# Design review: a minibinder for an Exidia glandulosa DUF6593 protein

Target, a DUF6593 domain-containing protein from Exidia glandulosa HHB12029: MELAFTGCGPLNAVVASKNDEISYSIRTAYSLSKMSTTISHTRDGGRVALIEWPAFGPNLLTLGEERVSPSSSSTSSSSSIRVGTYLKRETWYSNSRSFEYDGTLYTWVDVPFKSLRLVADGEKVPIAVLTECPFKKTRLSISTEGLVSVNSDTILVTALIMLHKRRQRRKKRHAASGGGP

Starting minibinder, 63 residues: MTKEELIKYARFLIQYGYYKKYFSGKEKEKYEKILDKLVKENNLEGLLNLVDYLEDKIEEKQN

Modelled complex:
């Protein structure tokens, strides 16, 4: 599955497959000293996630908006979690982050000048790849294994956080290196 | 932020994390040594990585 980002940046975009079979709306609004990013399915407007980026204090992630579902698993995702707890960074010298899904650890591998790659613990072949190109749309590639073992919602949410943090780091690097006022 | 502002911010994060008891005295000493080495080596990429890491560790422990 290939998803392309269309918009002004990762936090204000439409992310869609080639045939629009899967489509997400990513919108960011300001309220009360914070930014709030909502990720939704474009078709039905169902919320996938809410990310709160306050000026001070922890960044918060709320996964899902529960469908009315009798499934017991759907009731376990109602509360917010800290972004840094959900996408955990293990070492100071690496930008890679990990999350757990269904008892398996997944790592977004962040190597400078390379695409972001999602790998399951103990595996080398990525289940998702996020690629920025200078003159092309940003693309998120998800393997069949990624869709089965995880899902496109979780992979997109985690990819978006990784991309946002990478871009913020690039801005800080530019400012700190004397490249701009 | 300038590089100098990033260095000051990293020192603040280490001191704050220790003051709030998010970091042990051994962790504080470790992070200060890493920061001093990064400054001496003029390693901007390492500095950015350390700042992001310290922010994450503090975020994990805040109420």
């Amino acid at each position: 599955m290939e998803l392309a980002f269309t918009g002004c940046g990762p936090l204000n975009a439409v992310v869609a497959s080639k045939n629009d079979e899967i489509s997400y709306s990513i919108r960011t609004a300001y309220s009360l000293s914070k930014m709030s990013t909502t990720i939704s399915h474009t078709r039905d407007g169902g919320r996938v996630a809410l990310i709160e980026w306050p000026a001070f204090g922890p960044n918060l992630l709320t996964l899902g908006e529960e469908r009315v579902s009798p499934s017991s698993s759907s009731t376990s995702s109602s509360s917010s979690i800290r972004v840094g707890t959900y996408l955990k960074r293990e070492t100071w010298y690496s930008n890679s982050r990990s999350f757990e899904y269904d008892g398996t650890l997944y790592t977004w591998v962040d190597v400078p000048f390379k695409s972001l790659r999602l790998v399951a613990d103990g595996e080398k072949v990525p289940i998702a790849v996020l690629t920025e190109c200078p003159f092309k749309k940003t693309r998120l590639s998800i393997s069949t294994e990624g869709l089965v073992s995880v899902n496109s919602d979780t992979i997109l949410v985690t990819a978006l956080i990784m991309l946002h943090k990478r871009r913020q780091r690039r801005k800080k690097r530019h400012a700190a290196s004397g490249g701009g006022p | 932020m300038t590089k100098e502002e990033l260095i000051k911010y990293a020192r603040f994060l280490i001191q704050y994390g220790y003051y709030k008891k998010y970091f042990s005295g051994k962790e504080k000493e470790k992070y200060e040594k890493i920061l001093d080495k990064l400054v001496k080596e003029n390693n901007l990429e390492g500095l950015l990585n350390l700042v992001d890491y310290l922010e994450d560790k503090i975020e994990e422990k805040q109420n």

The target site included a basic helical stretch (K165, R169, K172 and R173, leading to A176 and S177), a loop carrying R89, W92, Y93 and N95, and R97 on a strand. Target residues P54 to N59 and R82 formed another patch. The starting binder engaged the site mainly through helix 3, with helix 2 also resting against target W92.

All structures and binding outcomes here are computational estimates, and none has been measured. Each candidate was made from the baseline, the best design up to that point, and compared with it.

## 1. E45K + Q62Y

Applied to the starting design, E45K + Q62Y was predicted to disfavor binding. Binder E45 had formed a salt bridge with target R173, whereas K45 only grazed target P112. Binder Y62 kept the backbone hydrogen bond to target R82 and added packing against G57 and P58. A lysine may have been unwelcome near the basic helix, though the two replacements were not separated. Neither was kept.

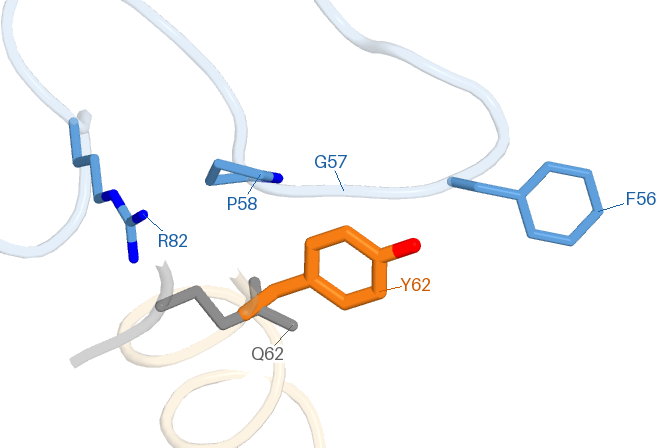
Q62Y, with the old side chain in gray, the new one in orange, and target F56, G57, P58 and R82 in blue. Each close-up shows one of several predicted models, with close polar atoms joined by dashes; the discussion ignores those that don't recur across predictions.

## 2. D52S + K61N

The binder with D52S + K61N was a stronger predicted hit than the baseline. In helix 3, D52 had formed salt bridges with target R89, R169 and K172. S52 instead hydrogen-bonded to target R89 and N95 and lay against R169, while binder D56 gained bridges to target R89 and K165. Binder position 61 remained peripheral. A small polar group may have fitted position 52 better, leaving D56 to pair with nearby charges. Both replacements were carried forward.

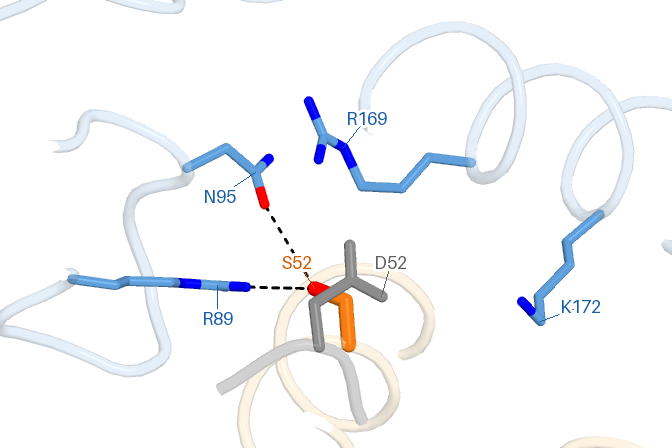
D52S with target R89, N95, R169 and K172.

## 3. T2L + E45Q + S52Y

Introducing T2L + E45Q + S52Y sharply decreased predicted affinity, and the baseline stood. The complex could not be modelled reliably, leaving the new contacts unknown. Binder T2 had been marginal, but E45 had paired with target R173, and S52 had sat among target R89, N95 and R169. Tyrosine may have been too bulky for that space.

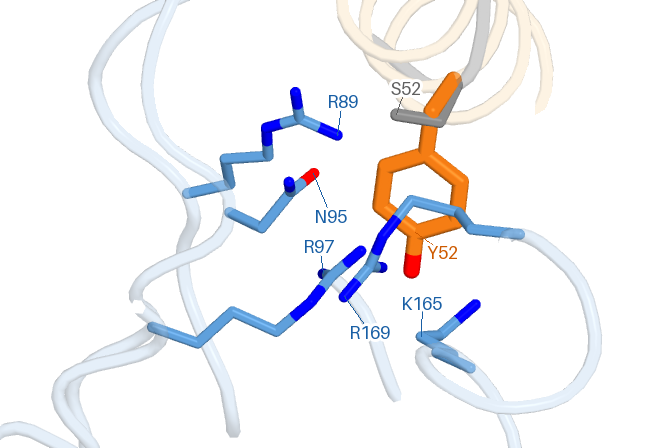
S52Y laid onto the baseline pose, with target R89, N95, R97, K165 and R169.

## 4. N49F + N63E

On the baseline, N49F + N63E strongly disfavored modelled binding and was dropped. Binder N49, in helix 3, had hydrogen-bonded to target N95 and the Y93 backbone. F49 kept its backbone bond to target R89 and packed against W92, Y93, N95 and P112, but its ring could not replace the amide's hydrogen bonds. With binder position 63 hardly engaged either way, that polar loss was the likelier cause.

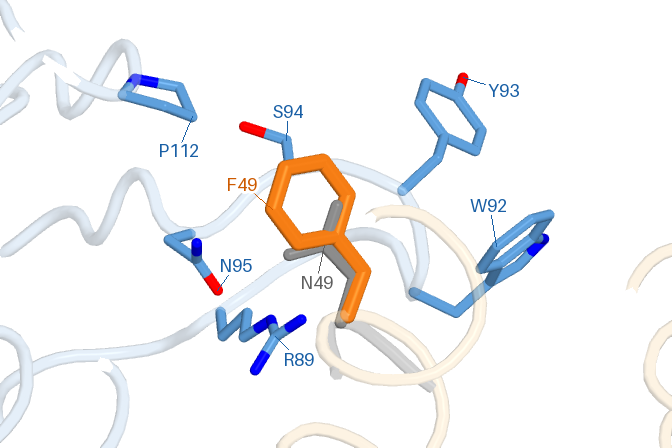
N49F with target R89, W92, Y93, N95 and P112.

## 5. L48V + E59R

The candidate with L48V + E59R was a stronger computed hit than the baseline. Both replacements lay in helix 3. V48 retained packing against target K172 and R173 and added R169. Binder E59 had hydrogen-bonded to target N59, whereas R59 bonded to the backbone of target P54, A55 and G57. Arginine's reach and hydrogen-bond donors suit exposed loop carbonyls, although the valine may also have contributed. Both entered the baseline.

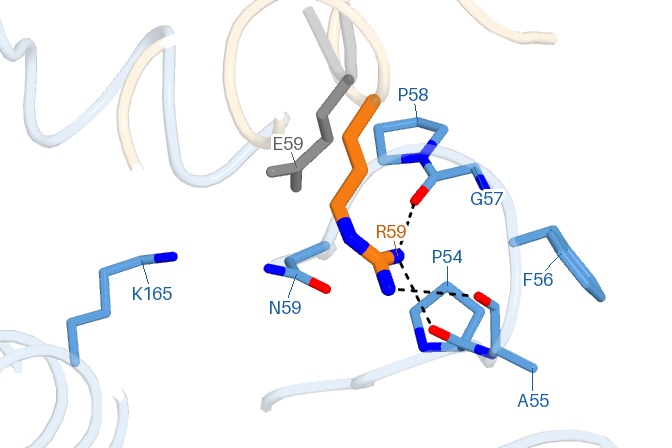
E59R with target residues P54 to N59 and K165.

## 6. Y53Q + D56E

Introducing Y53Q + D56E greatly lowered expected affinity, with no dependable binding geometry. In helix 3, Y53 had rested against target R89, T91 and W92, and D56 had bridged to target R97 and K165. Removing the ring or lengthening the acid could have unsettled this part of the interface. The pair was discarded.

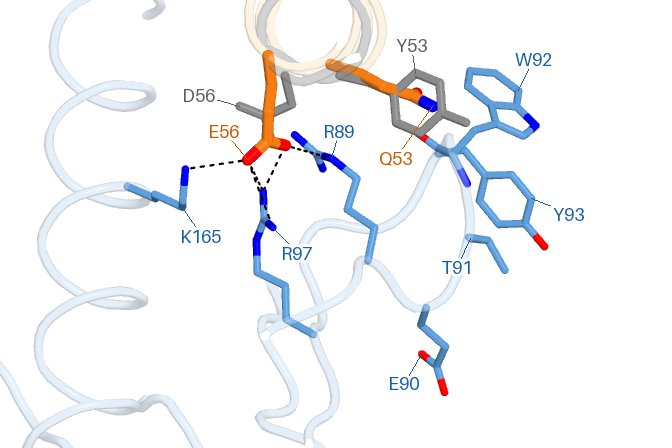
Y53Q + D56E with target R89, T91, W92, R97 and K165.

## 7. D56E + R59E + N63Q

Applied to the baseline, D56E + R59E + N63Q disfavored predicted binding and was not retained. Binder E56 preserved the bridges to target R97 and K165, and binder position 63 stayed marginal. Binder E59 returned to target N59, giving up the bonds to the target's P54, A55 and G57 backbone. Binder E60 also lost its bond to target G84. This supported a role for binder R59 without isolating it.

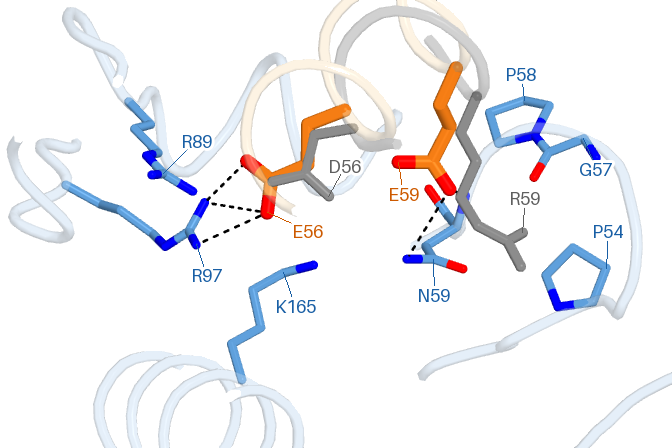
R59E + D56E with target P54, G57, P58, N59, R97 and K165.

## 8. K3L + E55D + D56S

The binder with K3L + E55D + D56S was a far weaker predicted hit, and the baseline remained. No trustworthy pose emerged. Binder K3 had only brushed target A176, but E55 had paired with target K172, and D56 with target R97 and K165. Shortening one acid and removing the other plausibly weakened the charge match.

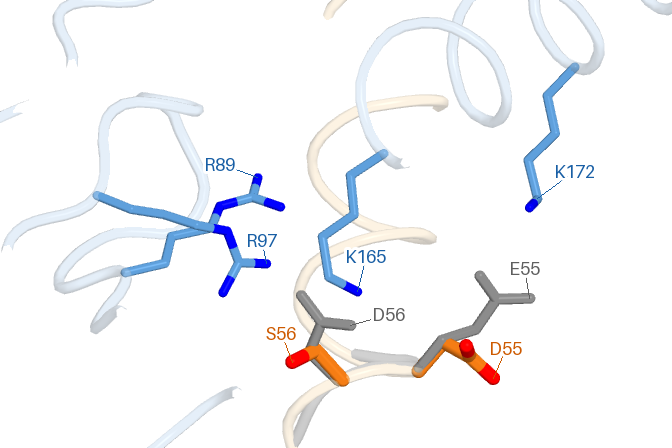
D56S + E55D laid onto the baseline pose, with target R89, R97, K165 and K172.

## 9. L6K + V51Y

Introducing L6K + V51Y markedly decreased computed affinity. Binder V51 had packed against target K172, which the larger Y51 scarcely reached. In helix 1, position 6 traded a glancing contact with target A176 for one with K172. Binder M1 lost its backbone bond to target A176, and binder L44 lost its packing against target R173 and A176, suggesting that this end of the bundle had shifted. Neither replacement was kept.

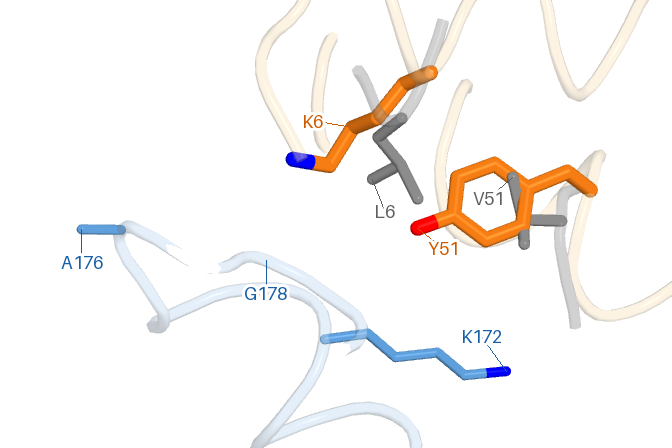
L6K + V51Y with target K172, A176 and G178.

## 10. M1D + E45G + E60R

On the baseline, M1D + E45G + E60R heavily disfavored modelled binding and was set aside. The binder could not be placed with confidence. Its M1 had bonded to target A176, its E45 to target R173, and its E60 to target R82 and G84. Glycine may have destabilized helix 3, or the new arginine may have been repelled by target R82.

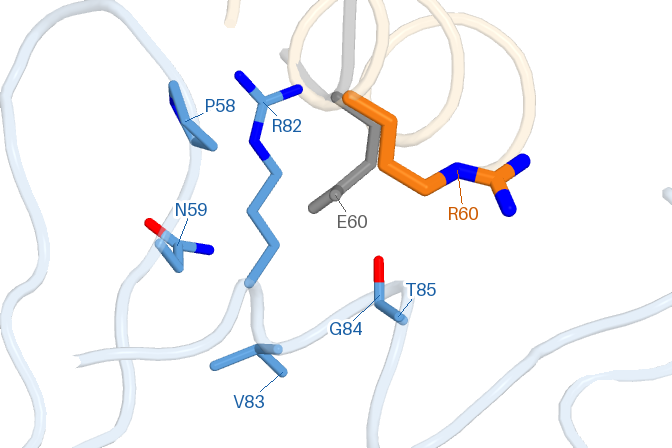
E60R laid onto the baseline pose, with target N59, R82, G84 and T85.

## 11. T2I + Y53Q

The candidate with T2I + Y53Q was a much weaker predicted hit and was dropped. Binder position 2 remained peripheral. Q53 still touched target R89 and W92, exchanged T91 for Y93, and bonded to the W92 backbone. However, binder L38 lost contact with target W92, and binder N49 and M1 lost their backbone bonds to target R89 and A176, respectively. The tyrosine ring may have helped seat the wider interface, consistent with candidate 6.

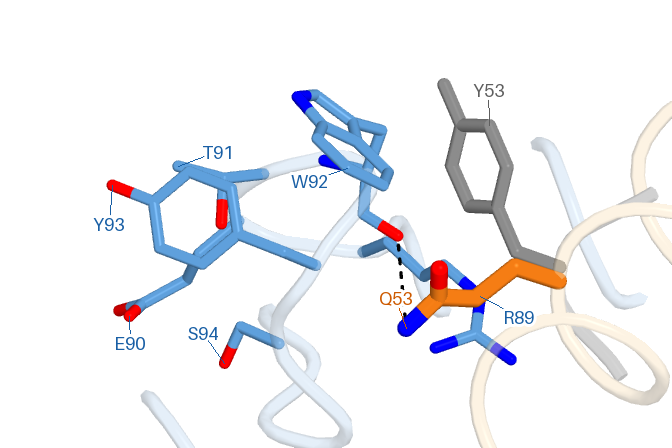
Y53Q with target residues R89 to S94.

## 12. G17L + K33R

Introducing G17L + K33R left predicted affinity essentially unchanged. These positions, in helices 1 and 2, made no persistent target contact before or after. Binder Y31 gained packing against target W92, and binder D56 a bridge to target R89, without evident benefit. The baseline was retained.

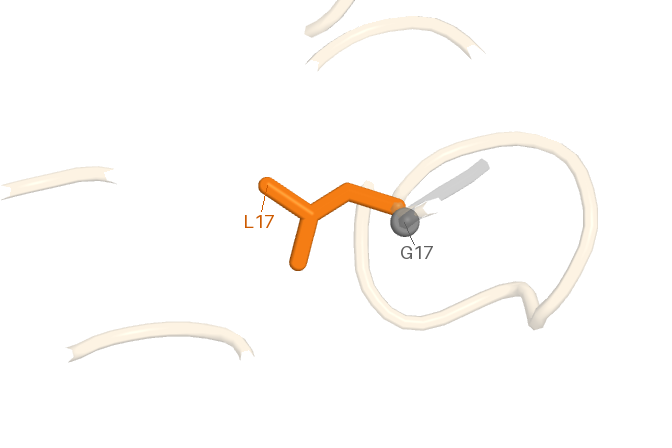
G17L, with no target residue near enough to be drawn.

## 13. L38S + L50F + D56N

Applied to the baseline, L38S + L50F + D56N strongly disfavored computed binding and gave no reliable complex. Binder L38 and L50 had both packed against target W92, from helices 2 and 3. Making one polar and the other bulkier may have spoiled that fit, while D56N removed the charge that had paired with target R97 and K165. None was carried forward.

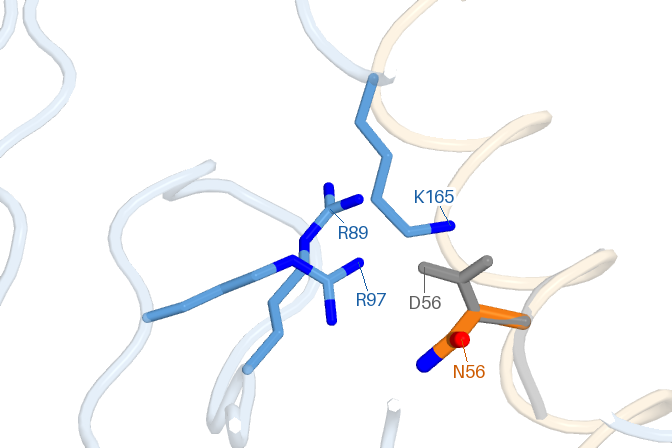
D56N laid onto the baseline pose, with target R89, R97 and K165.

## 14. L38F + E60V + N61F

The binder with L38F + E60V + N61F was a far weaker modelled hit and was discarded. Its pose was uncertain. Binder F38 may have crowded target W92, and valine, a poorer helix former, may have disturbed the contacts binder E60 had made with target R82 and G84. Binder N61 had only skimmed target R82.

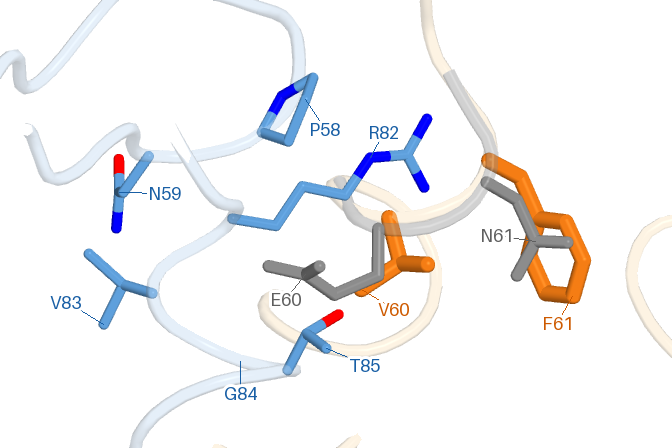
E60V + N61F with target P58, N59, R82 and G84.

## 15. E45Y + G46F + Q62M

Introducing E45Y + G46F + Q62M increased predicted affinity. Early in helix 3, Y45 replaced the salt bridge to target R173 with packing against R173 and P112. Binder F46 lay against target W92 and Y93, where glycine had hardly reached W92. In the binder's tail, M62 lost a hydrogen bond to target G57 but kept the packing there and the backbone bond to target R82. Added aromatic contact plausibly outweighed the polar losses, though no replacement was tested alone. All three were kept.

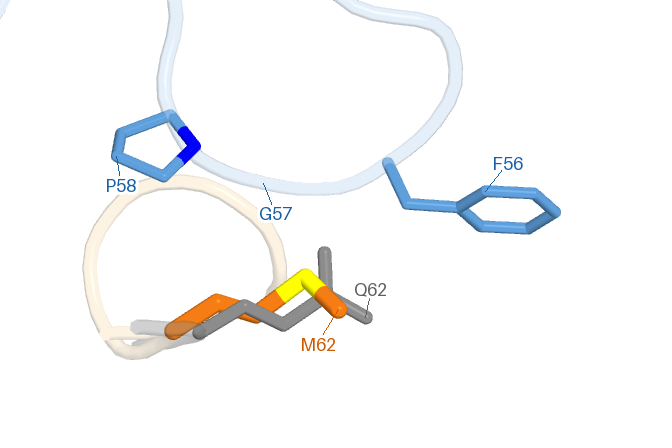
Q62M with target F56, G57 and P58.

## Final design and what the target wants

The best design overall was candidate 15: MTKEELIKYARFLIQYGYYKKYFSGKEKEKYEKILDKLVKENNLYFLVNLVSYLEDKIRENMN

It carried E45Y + G46F + L48V + S52 in place of D52, together with E59R + K61N + Q62M. Its interface was modelled with confidence, and its predicted binding was far better than that of the start.

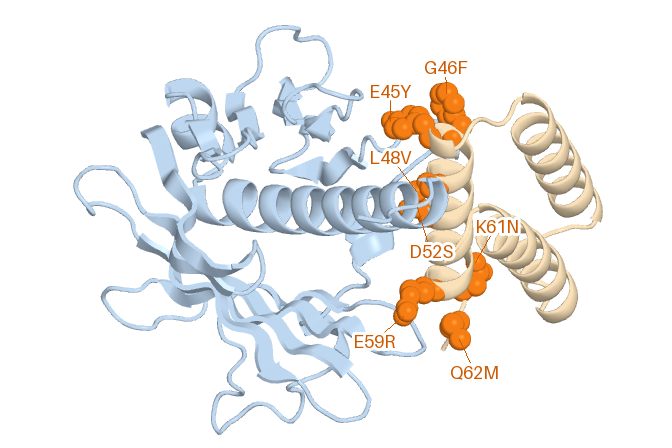
The final complex, with the target in pale blue, the binder in pale orange, and side chains that differ from the start as orange spheres.

The predictions favored an interface carried by helix 3, with hydrophobic cover for target W92 from binder I34, L38, F46, L50 and Y53. Binder L44, Y45 and V48 packed along the target's basic helix. Acids were favored selectively: binder E55 and D56 paired with target K172, R97 and K165, yet improved designs gave up the acids at positions 45 and 52. Hydrogen bonding appeared best served by an amide at binder position 49, a small hydroxyl at 52, arginine at 59 facing the target's loop backbone, and glutamate at 60 near target R82.

Because every candidate combined replacements, these preferences remain inferences. The predictions argued against aromatic bulk at binder positions 49, 51 and 52, positive charge at 45 or 60, replacing L38, and giving up the ring at 53 or the acid at 56.